A phenylalanine on a loop of the target, a DUF4325 domain-containing protein from Clostridium, lay among the aromatic side chains of a 79-residue helical minibinder. All structures here were computed, and each change in binding reflects a model's assessment of the interface, not a measurement.

Target sequence: MKIEKINVLCKYSINIEKNKFIIKGDGLFSKEDAEDYIKIFQNAIKTTDVKDLILIIDNGQFRMSFPDTKSFYENVCNAYINAEFKEKYIIMPENDIAKIQIRKNADRIFDYIKVISDINVIE

Starting binder: DALKEYIKDMIELAEEILEDGDRETVIENFNSMFNDFEEYIEKLFRDGDEEERKEYKKEFKELKRKLGILLAEYFIKNK

The two are predicted to dock like this:
């Protein structure tokens, strides 16, 4: 499976390769971009048997979020935690503002998802 | 209002950066915020509701003014 969306200031993708379910979000997300992403992610996990897959959330090029930040992070955090993947990993943004926003708005995600530096640290 | 709550959250975030950051890190992060505000306003609201765009421009202008004051105070205290 491969899903890719390119918008005005962001792009995101869902890509299943071997045993990995790789999601990547780059750039500046509007409220509408975030809402569309959540729908696409939820549909992908509904139509895919993910129990033997490793979730990799690649936020490396993710930039800061704009209004309705709390609702966006809460919904995405719930979706990631509740999805029944074999293992779950997250790559934090290089952008410090985006990194702080994730820590402030989605701190509980770190109880369930391990932080990694890049996808290559996973075999 | 989502915009006003976001403005408040960004001021709090900026205060956290100023509390722990060295000068170079503070400058980089504030410049990043200002750049992203400009890109958001100019590119994402270019074709949107004119009244909403005016409100966002007004609030972000005020936010940038407040952030500038915080940054100036930081430099005075942390020569």
């Amino acid at each position: 499976m491969k899903i890719e969306k390119i918008n005005v200031l962001c792009k995101y993708s869902i890509n299943i390769e071997k045993n990995k379910f790789i999601i990547k979000g780059d750039g500046l997300f509007s409220k509408e971009d975030a809402e569309d992403y959540i729908k696409i992610f939820q549909n992908a996990i509904k139509t895919t048997d993910v129990k033997d897959l490793i979730l990799i959330i690649d936020n490396g090029q993710f930039r800061m979020s704009f209004p309705d930040t709390k609702s966006f992070y809460e919904n995405v955090c719930n979706a990631y935690i509740n999805a029944e993947f074999k293992e779950k990993y997250i790559i934090m943004p290089e952008n410090d503002i985006a990194k702080i926003q994730i820590r402030k708005n989605a701190d509980r995600i770190f109880d369930y998802i391990k932080v990694i530096s890049d996808i290559n640290v996973i075999e | 209002d989502a915009l006003k709550e976001y403005i408040k959250d960004m001021i709090e975030l900026a205060e956290e950066i100023l509390e722990d950051g060295d000068r170079e890190t503070v400058i980089e992060n504030f410049n990043s915020m200002f750049n992203d505000f400009e890109e958001y306003i100019e590119k994402l609201f270019r074709d949107g509701d004119e009244e909403e765009r005016k409100e966002y421009k007004k609030e972000f202008k005020e936010l940038k003014r407040k952030l500038g004051i915080l940054l100036a105070e930081y430099f005075i205290k942390n020569k």

That residue, target Phe66, met binder Tyr6 from helix 1, Phe37 and Tyr40 from helix 2, and Phe60 from helix 3. The target also offered a helical hydrophobic patch at Ile97 and Ile100, and charges at Arg63, Lys70 and Lys104. Each design was made from the best one so far, called the parent.

## Design 1: Y6H+Y40I

The Y6H+Y40I variant's predicted affinity for the target decreased. Binder His6 kept the packing against target Phe66 and Pro67 but exchanged a hydrogen bond to the Ser65 backbone for one to Thr69. Binder Ile40 still touched target Phe66, while binder Phe60 lost that contact and Glu5 lost its salt bridge to target Lys70. The smaller side chains may have enclosed the loop less well, though neither mutation was tested alone.

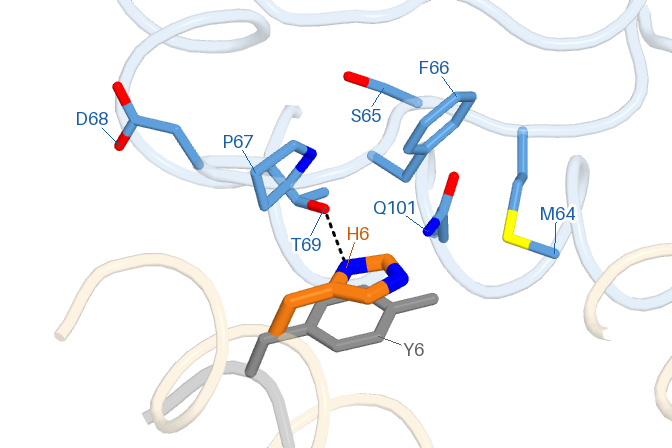
Y6H beside target Ser65, Phe66, Pro67 and Thr69, with the old side chain gray, the new one orange and target residues blue. In every panel, a dashed line is a polar contact in that particular model; some don't hold up in repeat predictions, and the text doesn't count them.

## Design 2: M10Q+N29T

With M10Q+N29T, the binder was predicted to bind far less tightly, and no reliable complex emerged. In the parent, Met10 on helix 1 had grazed target Met64, Ile97 and Gln101, and Asn29 on helix 2 had hydrogen-bonded to target Asp96. Either added polarity near hydrophobic residues or threonine's shorter reach could have been responsible.

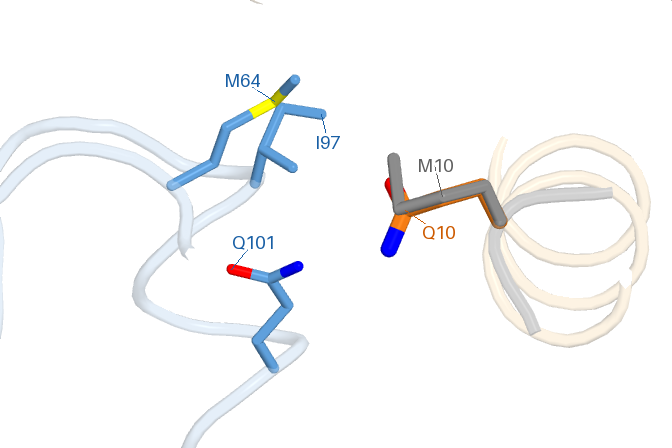
M10Q laid onto the parent's pose, near target Met64, Ile97 and Gln101.

## Design 3: M33Y

M33Y fell far short of the parent in the prediction. Binder Met33, on helix 2, had rested against target Ile97, and the variant could not be placed with confidence. A rigid ring with a hydroxyl probably could not follow the contour that flexible methionine did.

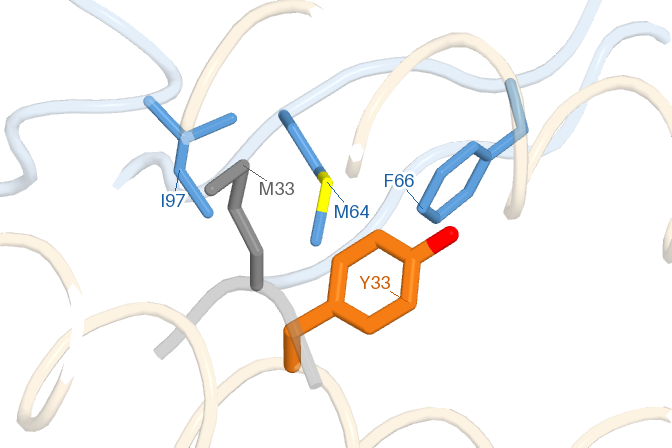
M33Y with target Met64, Phe66 and Ile97.

## Design 4: Y6R

Next to the parent, the Y6R variant was predicted to bind much worse. Its placement was uncertain. Binder Tyr6 had covered target Ser65, Phe66 and Pro67, and a flexible, charged arginine was presumably a poor substitute for a ring on that surface, especially near the target's positive Lys70.

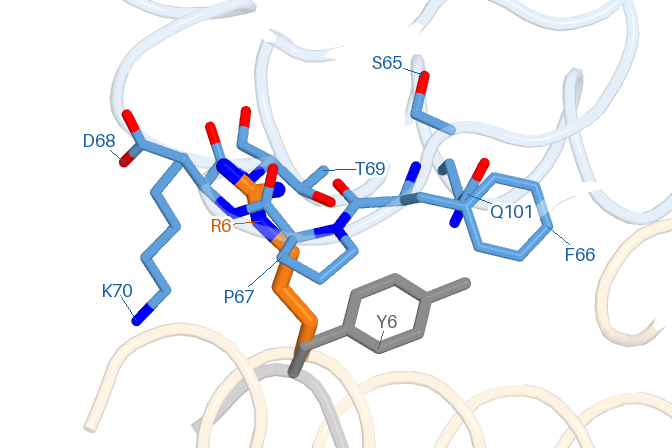
Y6R overlaid on the parent's pose, with target Ser65 through Lys70 and Gln101.

## Design 5: E16D+F37Y

E16D+F37Y was strongly unfavorable for modelled binding and left no dependable pose. Binder Glu16 on helix 1 had formed a salt bridge with target Lys104, and binder Phe37 had lain against target Met64 and Phe66. Shortening the acid may have strained the bridge, or the new hydroxyl may have intruded on a nonpolar contact.

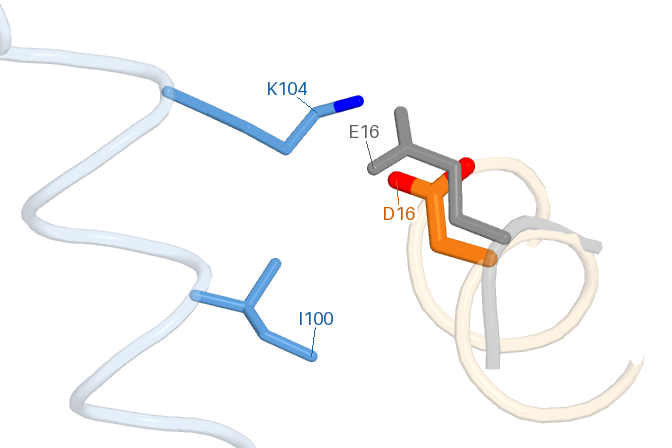
E16D laid onto the parent's pose, beside target Ile100 and Lys104.

## Design 6: M33L

The M33L variant's computed affinity dropped sharply, with no trustworthy bound arrangement. Leucine kept the position hydrophobic, so the contact with target Ile97 seemed to depend on shape as well, perhaps on methionine's longer, unbranched chain.

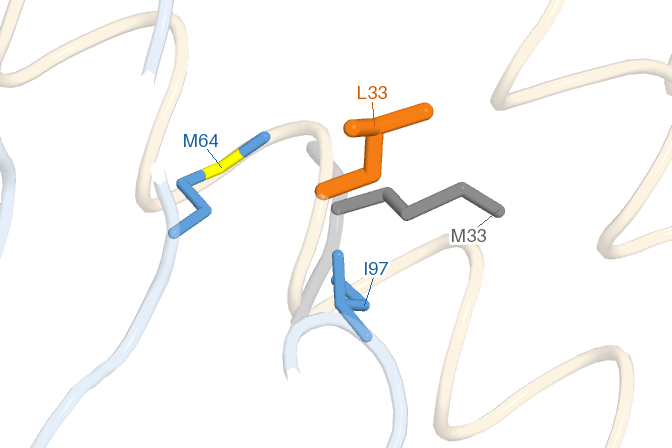
M33L next to target Met64 and Ile97.

## Design 7: Y40K

With Y40K, the binder was expected to hold the target far less tightly. Binder Tyr40 had leaned on target Phe66, and the model found no convincing placement for the variant. Lysine likely removed ring-to-ring packing while bringing a charge to a hydrophobic spot.

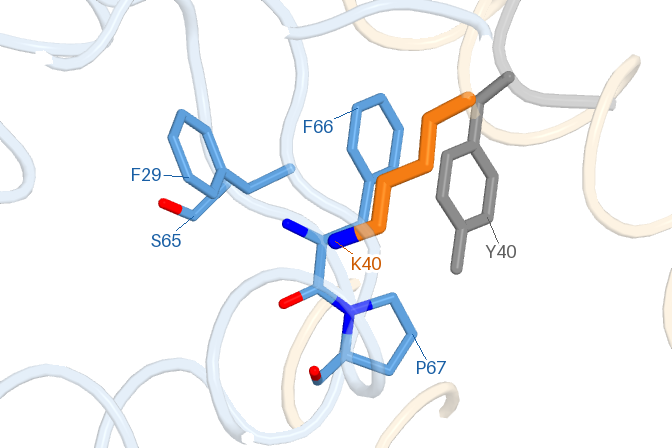
Y40K superimposed on the parent's pose, with target Phe29, Ser65, Phe66 and Pro67.

## Design 8: L13K

L13K underperformed the parent by a wide predicted margin. Binder Leu13, on helix 1, had sat against target Ile97 and Ile100, and the variant's pose was unresolved. Burying a charge against these isoleucines, close to target Lys104, was probably costly.

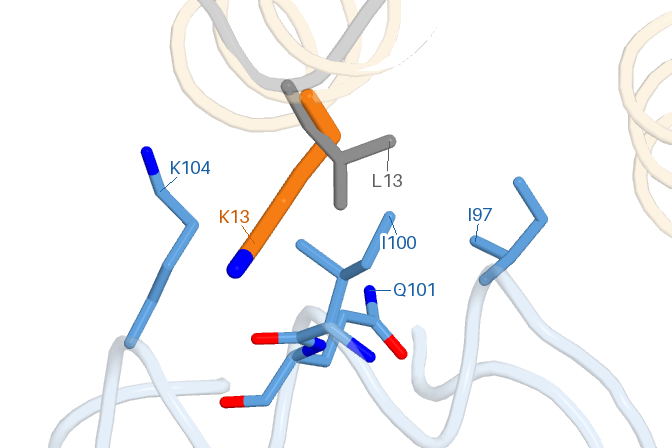
L13K laid onto the parent's pose, among target Ile97, Ile100, Gln101 and Lys104.

## Design 9: D9Y

Compared with the parent, D9Y bound much worse in the model and yielded no credible complex. Binder Asp9, on helix 1, had only brushed target Lys70, so its contacts did not explain so large a loss. Removing a negative charge near the target's lysines may have mattered.

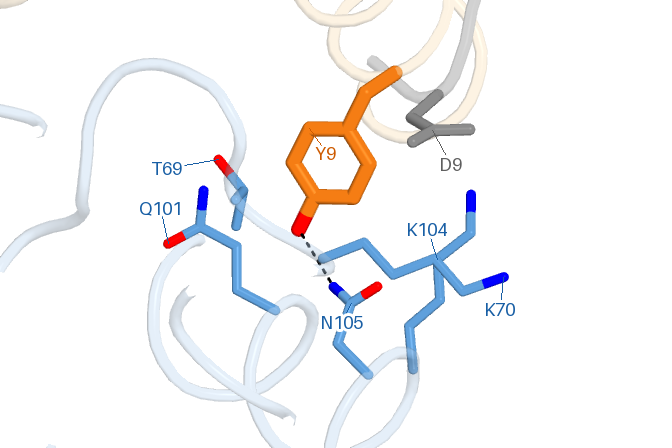
D9Y with target Thr69, Lys70, Gln101, Lys104 and Asn105.

## Design 10: M33A

M33A was predicted to be highly unfavorable for binding. No pose could be assigned with confidence, and alanine's methyl group was presumably too short to replace methionine against target Ile97.

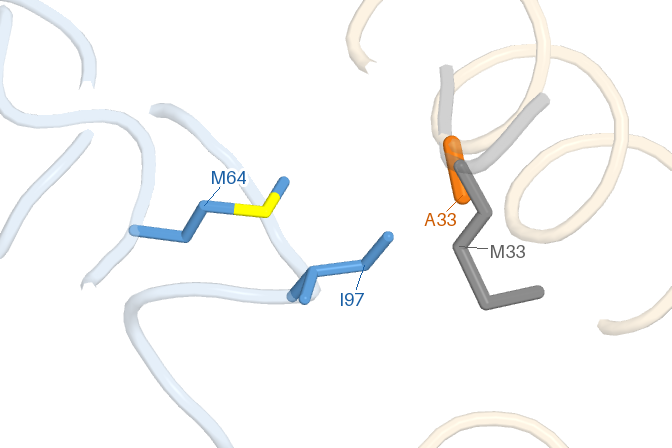
M33A near target Met64 and Ile97.

## Design 11: D9A

The D9A variant's modelled affinity fell steeply, and its position on the target was uncertain. Both a small and a large uncharged residue had now fared badly here. That pointed to the missing carboxylate more than to crowding, despite the aspartate's marginal contact with target Lys70.

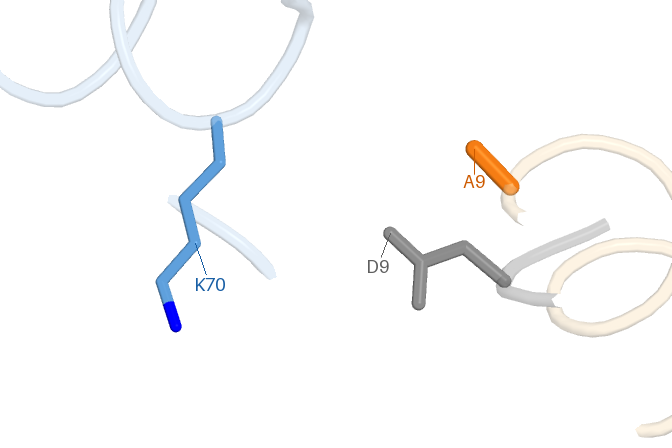
D9A beside target Lys70.

## Design 12: Y56I

With Y56I, the binder appeared in the prediction to bind far less tightly. Binder Tyr56 had reached from helix 3 to target Pro67, and the variant gave no reliable pose. Aromatic faces pack well against proline rings, a fit that the shorter isoleucine probably could not reproduce.

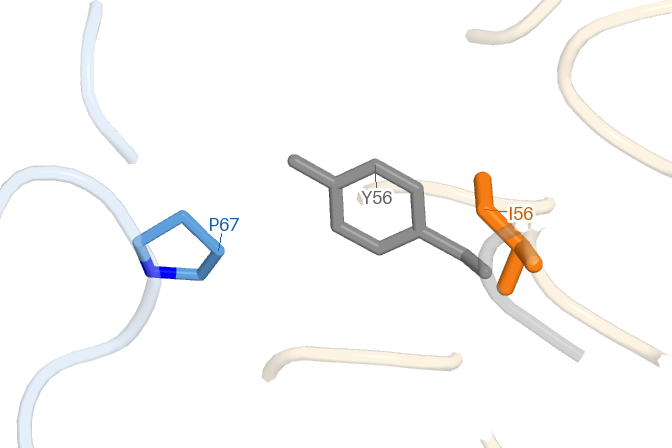
Y56I overlaid on the parent's pose, beside target Pro67.

## Design 13: K43R

K43R roughly matched the parent in predicted binding and was not carried forward. On binder helix 2, arginine lay against target Leu9 just as lysine had. Both have a long aliphatic stem and a positive tip, and the stem was probably what this contact used.

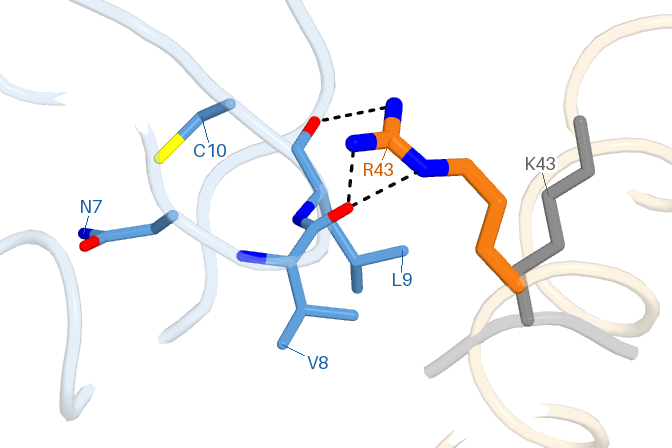
K43R with target Asn7, Val8, Leu9 and Cys10.

## Design 14: N29T+L44F

Next to the parent, N29T+L44F was computed to bind far worse, without a well-defined complex. On binder helix 2, Asn29 had hydrogen-bonded to target Asp96, and Leu44 had touched target Leu9. Both designs containing N29T had lost heavily, which cast suspicion on it, but it was never isolated and the bulkier phenylalanine could also have interfered.

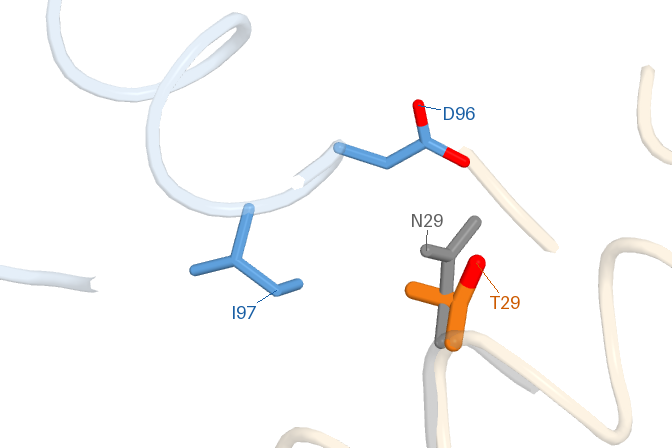
N29T near target Asp96 and Ile97.

## Design 15: D9E+I41S

D9E+I41S was favorable for predicted binding, and this design became the parent. Binder Glu9 formed a salt bridge with target Lys70, which aspartate had hardly reached. Binder position 41, on helix 2, made no lasting target contact before or after. Keeping the charge on a longer side chain was the more evident explanation, although an indirect contribution from I41S could not be excluded.

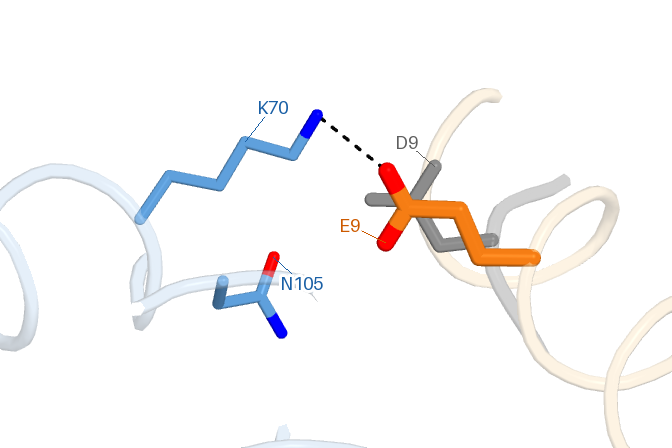
D9E with target Lys70 and Asn105.

## Design 16: L13I

The L13I variant's predicted affinity increased greatly, and the mutation was carried forward with D9E+I41S. Binder Ile13 retained the contacts with target Ile97 and Ile100 and added Gln101 and Lys104. Branching closer to the backbone apparently suited this target helix while keeping the position nonpolar.

Contacts shifted elsewhere along helix 1. Binder Ala2 met target Asp68, and binder Tyr6 gave up its packing and hydrogen bond at target Ser65 while gaining contact with Thr69. Binder Glu9 traded its bridge to target Lys70 for a hydrogen bond to Thr69, so that particular ion pair seemed dispensable.

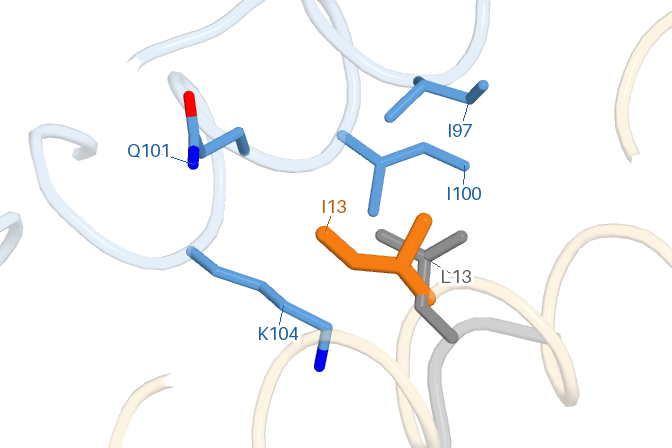
L13I among target Ile97, Ile100, Gln101 and Lys104.

## Design 17: L18A

With L18A, the binder was predicted to bind less tightly, and the mutation was dropped. Neither residue at this helix 1 position touched the target consistently, yet binder Glu9 lost its hydrogen bond to target Thr69. Direct contacts did not explain the result, but leucine may have helped hold the helix in place within the binder.

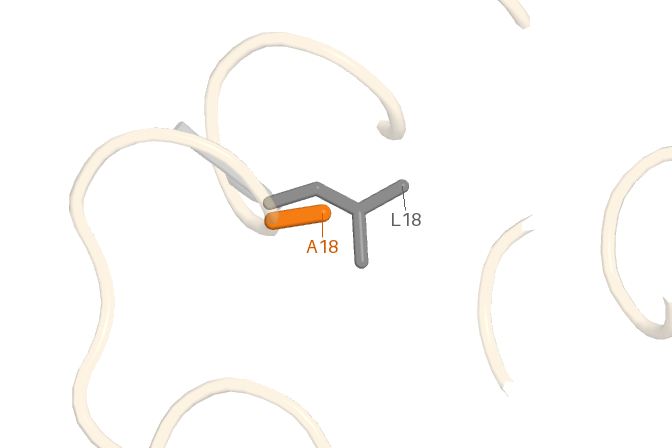
L18A, with no target residue close enough to be drawn.

## Design 18: M33G

M33G trailed the parent badly in computed binding. Glycine only skimmed target Arg63, Met64 and Ile97, and binder Asp36 lost its packing against target Leu28 and Met64. Binder Glu9 switched its hydrogen bond from target Thr69 to Gln101, while binder Phe34 and Tyr40 picked up target Ile97 and Leu28, respectively. These gains evidently did not make up for the missing side chain, and glycine may also have loosened helix 2.

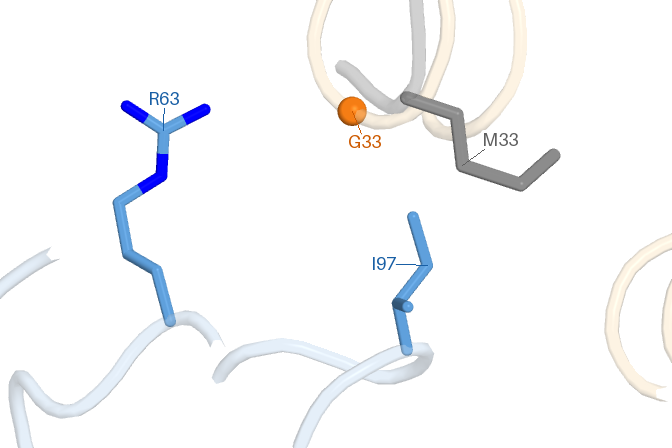
M33G with target Arg63 and Ile97.

## The final design

The best design carried D9E+L13I+I41S. It was predicted to bind far better than the starting binder, with a confidently modelled interface.

Final binder: DALKEYIKEMIEIAEEILEDGDRETVIENFNSMFNDFEEYSEKLFRDGDEEERKEYKKEFKELKRKLGILLAEYFIKNK

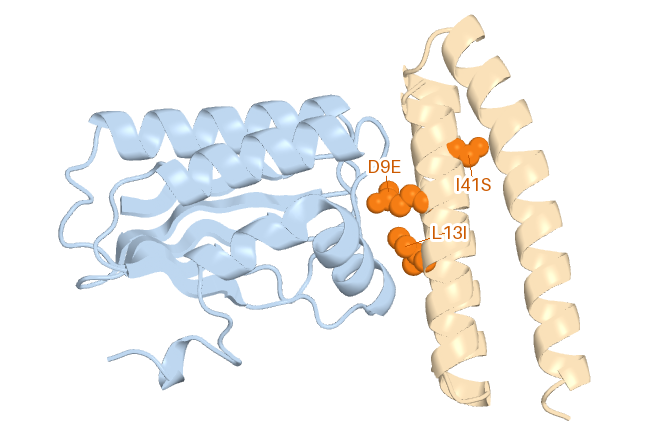
The whole final complex, with the target pale blue, the binder pale orange and side chains that differ from the start as orange spheres.

## What the target wanted from a binder

The predictions favored aromatic cover for target Phe66 and Pro67. Binder Tyr6, Phe37, Tyr40 and Phe60 supplied it in the final complex, and Tyr56 had resisted replacement earlier, although it was not among the final contacts. On the target helix bearing Ile97 and Ile100, they favored hydrophobic side chains of particular shapes: isoleucine at binder position 13, and methionine at 33, where tyrosine, leucine, alanine and glycine all did far worse.

Around this core, the predictions favored an acid at binder position 9, probably best as glutamate, which finally hydrogen-bonded to target Thr69 and Asn105. Binder Glu12 and Glu16 paired with target Lys104 and Arg103, binder Asp36 and Glu39 with target Arg63, and binder Asn29 with target Asp96, though none of these was tested alone. Binder position 43 accepted lysine or arginine. The changes to avoid in the binder were positive charges at 6, 13 and 40, loss of the acid at 9, replacement of Met33, and trimming Leu18, even though it made no steady contact with the target.